Antibody Fv substitutions against a bacterial DUF2442 domain-containing protein

The target was a bacterial DUF2442 domain-containing protein: MIWITEAEYIREYKIRLVFNTGAEGIADLEDVLKNDKREIFRLTAKPGNFTKFRVEADTLVWDTGLDLAPEFLFDCVKLGEMVRG

The starting Fv, with heavy and light chains each numbered sequentially: VH: DVQLQESGPSLVKPSQTLSLTCSVTGDDFEYSAYSWIRKFPGNRLEYMGYVLNEETKFYNPSLKSRISITRDTSKNQYYLDLNSVTTEDTATYYCANSALAYWGQGTLVTVSA VL: DIVLTQSPATLSVTPGNSVSLSCRASQSIGSYLHWYQQKSHESPRLLIKAATTLESGIPSRFSGSGSGTDFTLSINSVETEDFGMYFCQQDYDALDTFGGGTKLEIK

Folding the sequences together gives this model.
């Protein structure tokens, strides 16, 4: 079972995440937020809202009420580490 | 096509609560957020807030102690309640979706003794 | 709050001429700037979203440019139906704000 232990805003739509597995990296959430048509994603993508997140119940939660599963965020970090090939 | 329509009283007395309804058609109401905006005499626009659901709402800090925005998904309606109004709350009130792409026609509310 | 300052407050133009309307933000807002038209007795109408994207159904004589703090709405060859109020609006911050507007009137 994977969960988030730390989250730090970097810039734009990038958040540094640390997981219980010891894994650490940057998740770029721009496409996730901007490509989903559900209104909660649009509201969370507002830069003034995007920076208002916290680790709560081992997930990443925004003041808008959006939460993203640790397993999903772990995949975002792993894809970023593989980088643009 | 998304259509929004405001309804409610055109005259409210000072110290009372201003209550408006917005009726929405042609939208996926359950998954959409809706806003209230007002336009004062002199053409100044003020964003009042939005509602998505009970856990996700936003209110303009200047109004936070007086404003409530609620919704009823079964009726495709959302509501504005503005408490303790004064003459300074006289404005044309608009409902809109939260992206402000679709607007109602507006309803003038006058606060006067 | 992010303050949007529109200039000029009033712009007089002869139909057929081109004009530019300015909106300046009190901080960088990227491209989170939108333009609206409001004619007498009508609700606001979205013209341009995200600084440069023309909304569906809006005539191509309207265009938007800029990013960061300085934004421009341009109307090429003004037509008589274009007279009215123009507002900019930002949704960068949690609180949306509007500019004070520019009145476009016949010269």
């Amino acid at each position: 079972m994977i969960w988030i232990t730390e989250a730090e805003y970097i810039r734009e739509y990038k958040i540094r995440l640390v997981f219980n597995t010891g894994a650490e990296g940057i998740a770029d959430l721009e496409d996730v937020l901007k490509n989903d048509k559900r209104e909660i994603f649009r509201l969370t993508a507002k830069p003034g809202n995007f920076t208002k997140f916290r680790v709560e119940a081992d997930t990443l939660v925004w003041d808008t009420g959006l939460d993203l599963a640790p397993e999903f965020l772990f995949d975002c970090v792993k894809l970023g580490e593989m980088v643009r090939g | 096509d998304v259509q929004l329509q405001e309804s409610g009283p055109s005259l409210v007395k000072p110290s009372q609560t201003l209550s408006l309804t917005c009726s929405v058609t042609g939208d996926d109401f359950e998954y959409s957020a809706y806003s209230w905006i007002r336009k004062f005499p002199g053409n100044r626009l003020e964003y009042m807030g939005y509602v998505l659901n009970e856990e996700t709402k936003f209110y303009n800090p200047s109004l936070k102690s007086r404003i409530s925005i609620t919704r009823d998904t079964s009726k495709n309606q959302y509501y504005l309640d503005l408490n303790s109004v004064t003459t300074e709350d006289t404005a044309t009130y608009y409902c809109a979706n939260s992206a402000l792409a679709y607007w109602g026609q507006g309803t003038l509310v006058t606060v006067s003794a | 709050d992010i303050v949007l300052t529109q200039s000029p407050a009033t712009l007089s133009v002869t139909p057929g001429n081109s004009v530019s309307l300015s909106c300046r933000a009190s901080q960088s807002i990227g491209s989170y700037l939108h333009w609206y038209q409001q004619k007498s007795h009508e609700s606001p109408r979205l013209l341009i979203k995200a600084a440069t994207t023309l909304e569906s159904g809006i005539p191509s004589r309207f265009s938007g440019s800029g990013s960061g703090t300085d934004f421009t709405l341009s109307i090429n060859s003004v037509e008589t139906e274009d007279f009215g109020m123009y507002f900019c609006q930002q949704d960068y911050d949690a609180l949306d704000t509007f500019g004070g507007g520019t009145k476009l009137e016949i010269k």

All structures and binding changes described here were predicted by computation, and none was measured.

In round 1, heavy Y50V in CDR-H2 gave a predicted loss. The tyrosine had rested against target L43, while valine made no lasting contact, probably for lack of reach. Heavy L52 picked up L43, but the salt bridge from light D91 to target R42 disappeared.

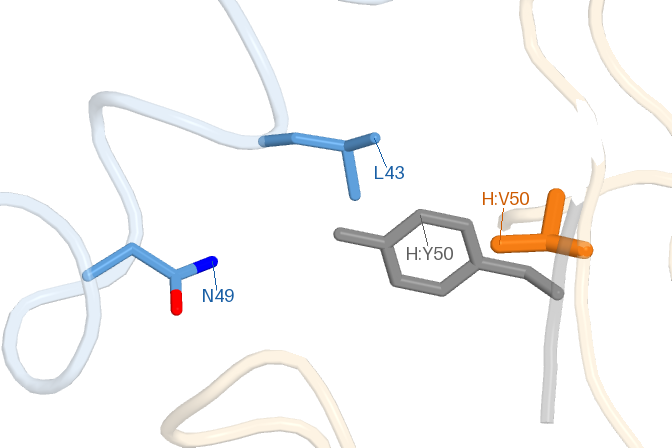
Heavy Y50V near target L43 and N49, with the old side chain gray, the new one orange and target residues blue. Each close-up shows one of several predicted models, with close polar atoms joined by dashes; some don't hold up in repeat predictions, and the text doesn't count them.

Round 2 tried heavy S98W in CDR-H3, and computed binding went down sharply. Serine had hydrogen-bonded to target E39 and R42. Tryptophan could not be placed reliably, so crowding of this polar site was only a likely explanation.

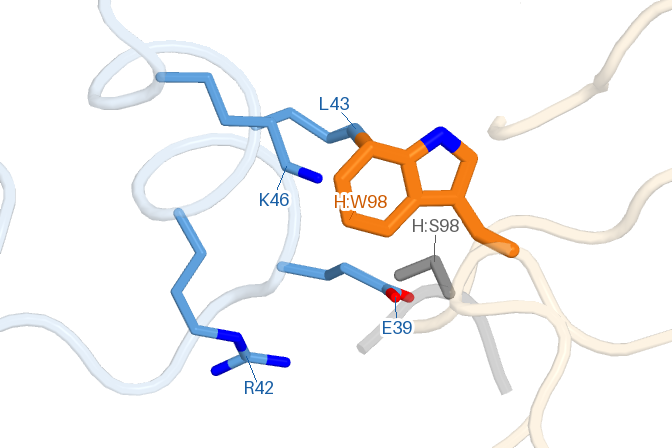
Heavy S98W with target E39, R42, L43 and K46.

In round 3, light D93F in CDR-L3 came out behind in the prediction. The backbone hydrogen bond to target K46 was lost, and phenylalanine only grazed target K46 and G48, apparently offering little in return.

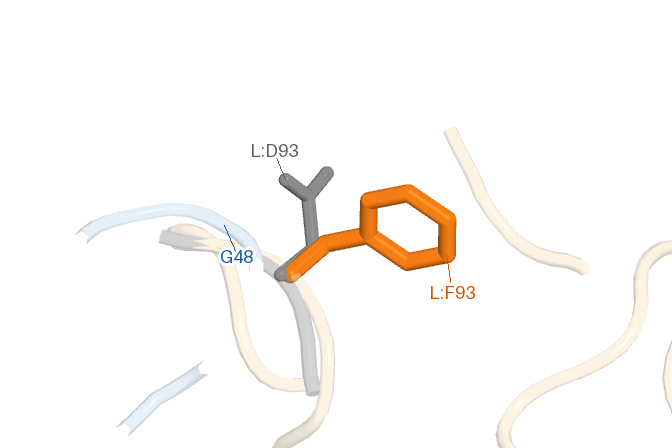
Light D93F beside target G48.

Heavy Y50D, in round 4, brought a large predicted loss. The model gave no dependable placement for the aspartate. A short, charged side chain was presumably a poor replacement for the ring against hydrophobic target L43.

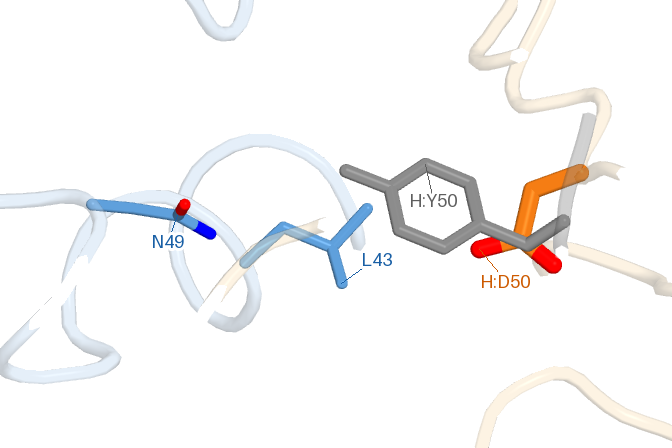
Heavy Y50D with target L43 and N49.

Round 5 made heavy A33G in CDR-H1, and computed binding stayed about level. Packing on target E39 dwindled to a faint touch, while heavy L52 gained contact with E39, perhaps compensating. The baseline kept its alanine.

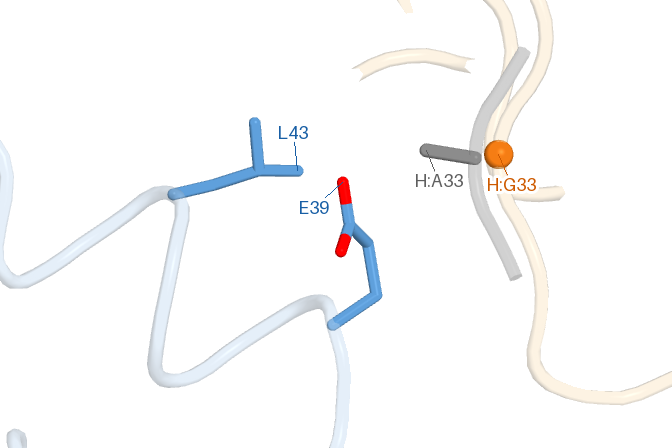
Heavy A33G with target E39 and L43.

With light D91L in round 6, computed binding went far down. This CDR-L3 aspartate had formed a salt bridge with target R42. Leucine's position was uncertain, but its inability to pair with a positive charge was a plausible cause.

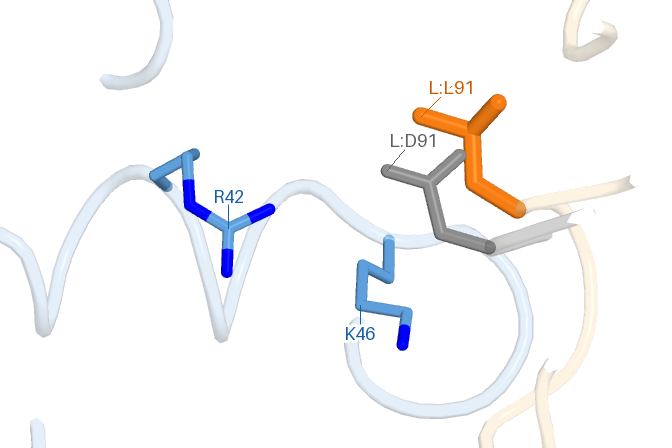
Light D91L with target R42 and K46.

Light Y92F, in round 7, left the prediction essentially unchanged and was not adopted. Phenylalanine preserved both the packing against target P47 and the hydrogen bond between its backbone and that of target G48, suggesting that the hydroxyl added little.

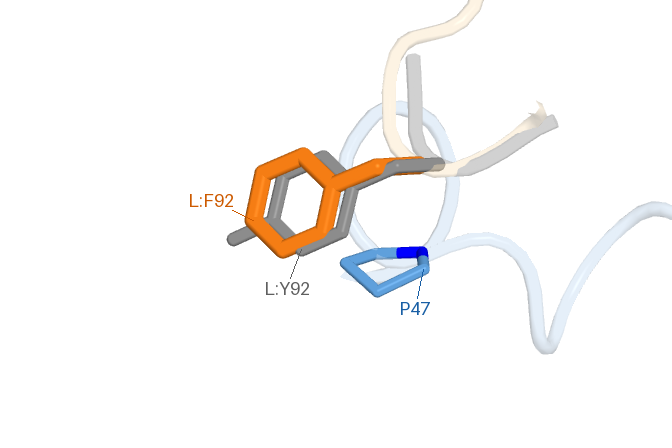
Light Y92F beside target P47.

Round 8 combined heavy Y50R with heavy S98N, for a predicted loss. Arginine still reached target L43 but put a positive charge near target K46. Asparagine kept a hydrogen bond to target E39 and lost those to R42, and heavy T56 let go of target T64. Either substitution could have been responsible.

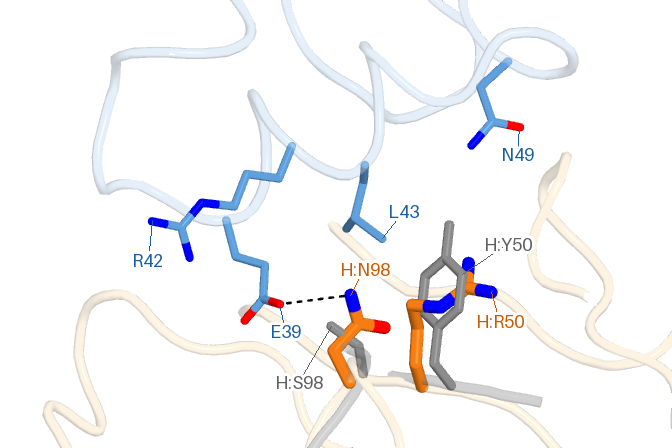
Heavy Y50R and heavy S98N with target E39, R42, L43 and N49.

In round 9, light Y92M sent computed binding down. Methionine retained the contacts with target P47 and G48, so these did not explain the result. Since phenylalanine had been tolerated, a flat aromatic ring may have suited the proline better than a flexible chain.

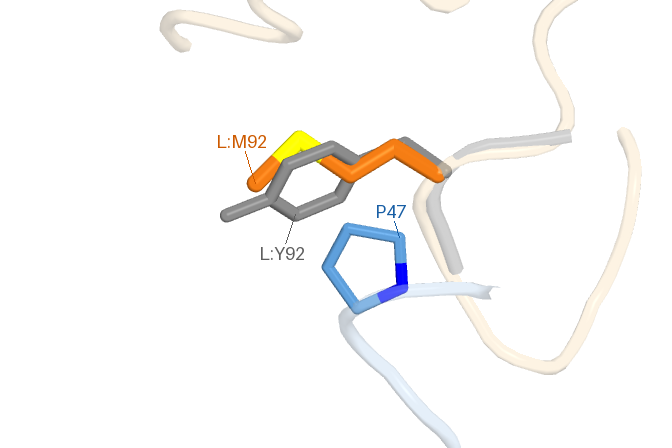
Light Y92M beside target P47.

Round 10 paired heavy S32N in CDR-H1 with light S31D in CDR-L1 and came out ahead in the prediction. Heavy position 32 only brushed target E39 before and after, light position 31 had no stable target contact in either form, and heavy A33 lost its packing on E39. The contacts did not account for the gain, and neither substitution was tested alone. Both entered the baseline.

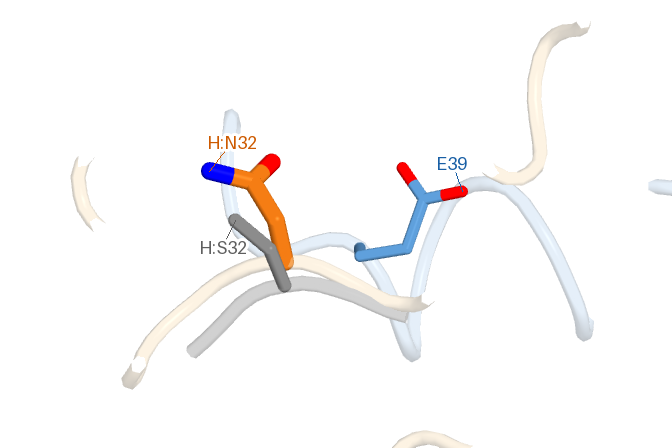
Heavy S32N beside target E39.

Heavy Y50T, in round 11, was a predicted loss against the new baseline. Like valine, threonine did not hold the contact with target L43, probably because it was too short. Gains elsewhere, including heavy F58 against target T64, came alongside lost contacts from CDR-H3 to target R42.

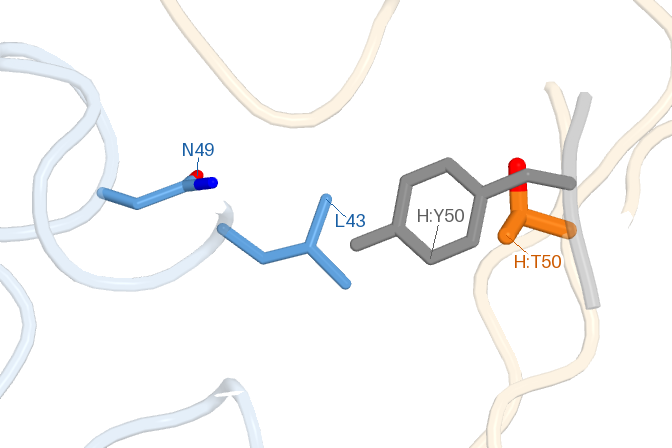
Heavy Y50T with target L43 and N49.

Round 12 introduced light A94S in CDR-L3, and computed binding went up. Serine kept the backbone hydrogen bond to target K46 and added hydrogen bonds to target N49, K52 and the backbone of G48. Its small hydroxyl appeared to use polar partners that alanine's methyl group could not. The substitution was carried forward.

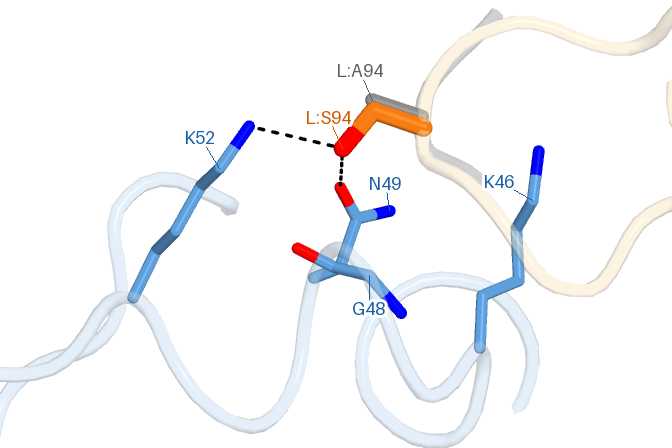
Light A94S with target K46, G48, N49 and K52.

In round 13, heavy Y31H together with heavy L52W came out far behind in the prediction. Histidine gained a backbone-to-backbone hydrogen bond with target E39, which tyrosine had only skimmed, and tryptophan covered E39 as well as leucine's partner, target I40. However, heavy T56 stopped packing against target T64, and target R42 lost its packing with heavy A99 and its bond to the heavy S98 backbone. The larger ring may have displaced neighboring loops, though the two substitutions were not separated.

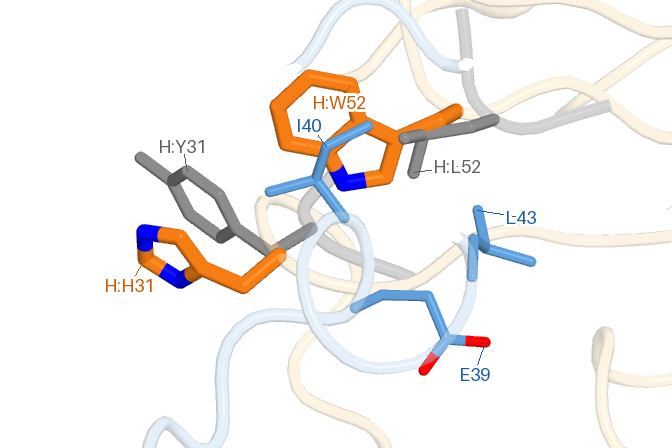
Heavy Y31H and heavy L52W with target E39, I40 and L43.

Light S94V, in round 14, caused a large predicted loss. Valine lay against target G48 but made none of serine's hydrogen bonds to target K46, G48, N49 and K52. Even alanine had allowed the backbone bond to K46, so branching may have hurt in addition to the missing hydroxyl.

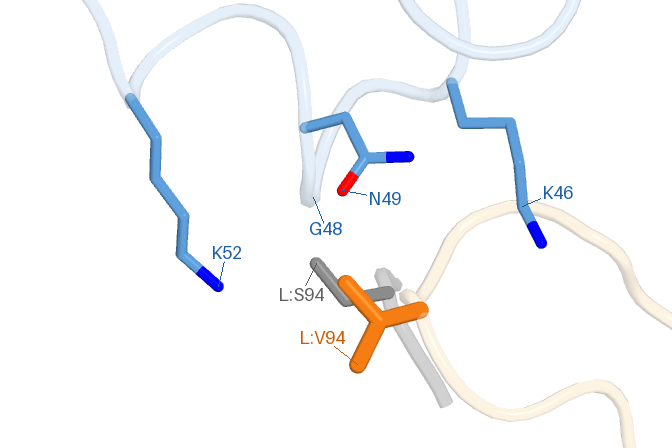
Light S94V with target K46, G48, N49 and K52.

Round 15 tested light Y32W in CDR-L1, with no appreciable change in computed binding. Tryptophan stayed against target P47 and extended onto A45 and K46, but gave up the hydrogen bond to target Y13. The trade seemed roughly even, and the baseline kept tyrosine.

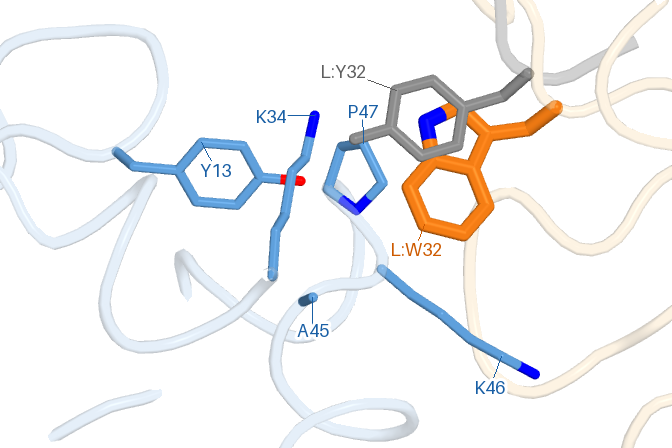
Light Y32W with target Y13, K34, A45, K46 and P47.

In round 16, light D96Y in CDR-L3 produced a predicted gain. Aspartate's salt bridge with target K46 gave way to tyrosine packing on the same lysine, while light D91 formed a salt bridge and a backbone hydrogen bond with it. Lysine has a long hydrocarbon stem and a charged tip, so a ring plus an acid may have served both parts. Heavy A33 also gained a backbone hydrogen bond to target E39, although some contacts with target R42 and Y13 were lost. Light Y96 joined the baseline.

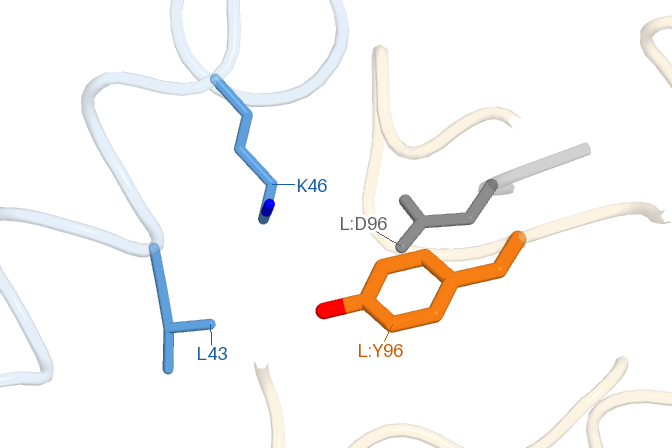
Light D96Y with target L43 and K46.

With heavy A33W in round 17, computed binding went down steeply. Tryptophan packed against target E39 and L43 but lost alanine's backbone hydrogen bond to E39. The hydrogen bonds from heavy S98 to target E39 and R42, and from heavy T56 to target T64, also vanished. Given the earlier tolerance of glycine, the site probably had room only for a small residue.

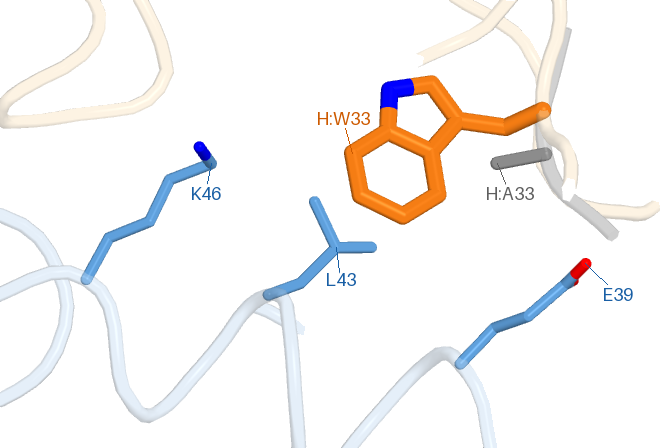
Heavy A33W with target E39, L43 and K46.

Heavy Y31E, in round 18, came out about even in the prediction and was not kept. Both side chains made only glancing contact with target E39, consistent with a position at the edge of the interface.

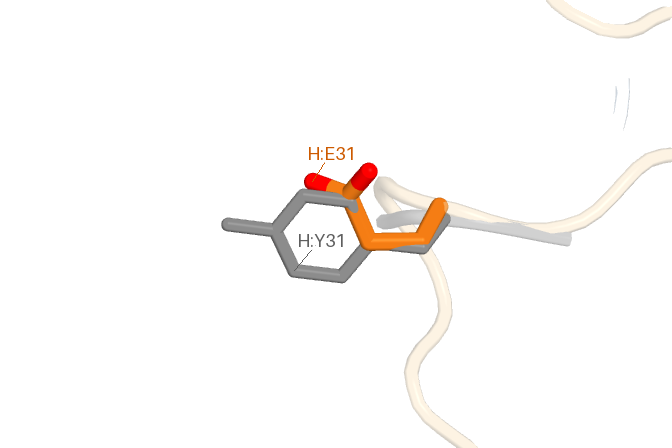
Heavy Y31E, with no target residue near enough to be drawn.

The best design carried heavy S32N and light S31D, A94S and D96Y. It came out far ahead of the starting Fv in the prediction, and its interface was modelled with confidence.

Its sequence was: VH: DVQLQESGPSLVKPSQTLSLTCSVTGDDFEYNAYSWIRKFPGNRLEYMGYVLNEETKFYNPSLKSRISITRDTSKNQYYLDLNSVTTEDTATYYCANSALAYWGQGTLVTVSA VL: DIVLTQSPATLSVTPGNSVSLSCRASQSIGDYLHWYQQKSHESPRLLIKAATTLESGIPSRFSGSGSGTDFTLSINSVETEDFGMYFCQQDYDSLYTFGGGTKLEIK

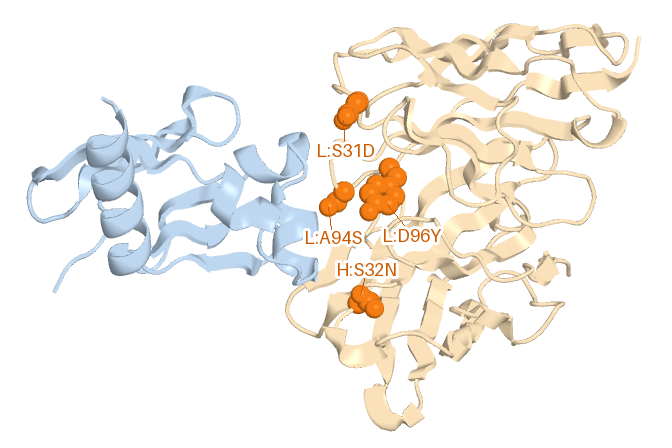
The final complex, with the target pale blue, the binder pale orange and side chains that differ from the start as orange spheres.

Taken together, the predictions favored a light chain that met the target's K46 to K52 stretch with both rings and polar groups. In the final model, target K46 was held by acidic light D91 and aromatic light Y96. Target P47 lay against light Y32 and Y92, where the other aromatics tried were tolerated. Light S94 supplied a small hydroxyl for target N49, and light D93 formed a salt bridge with target K52. Heavy N32 and light D31 were favored as a pair, for no evident structural reason.

On the heavy chain, the predictions favored tyrosine at 50 against target L43, a small residue at 33 beside target E39, and serine at 98 to hydrogen-bond with target E39 and R42. Heavy L52 on target E39 and I40, and heavy T56 at the backbone of target T64, completed that side. The predictions argued against tryptophan at heavy 33 or 98, short side chains at heavy 50, methionine at light 92, and hydrophobic replacements for light D91, D93 or S94. They also disfavored the heavy pairs Y50R with S98N and Y31H with L52W.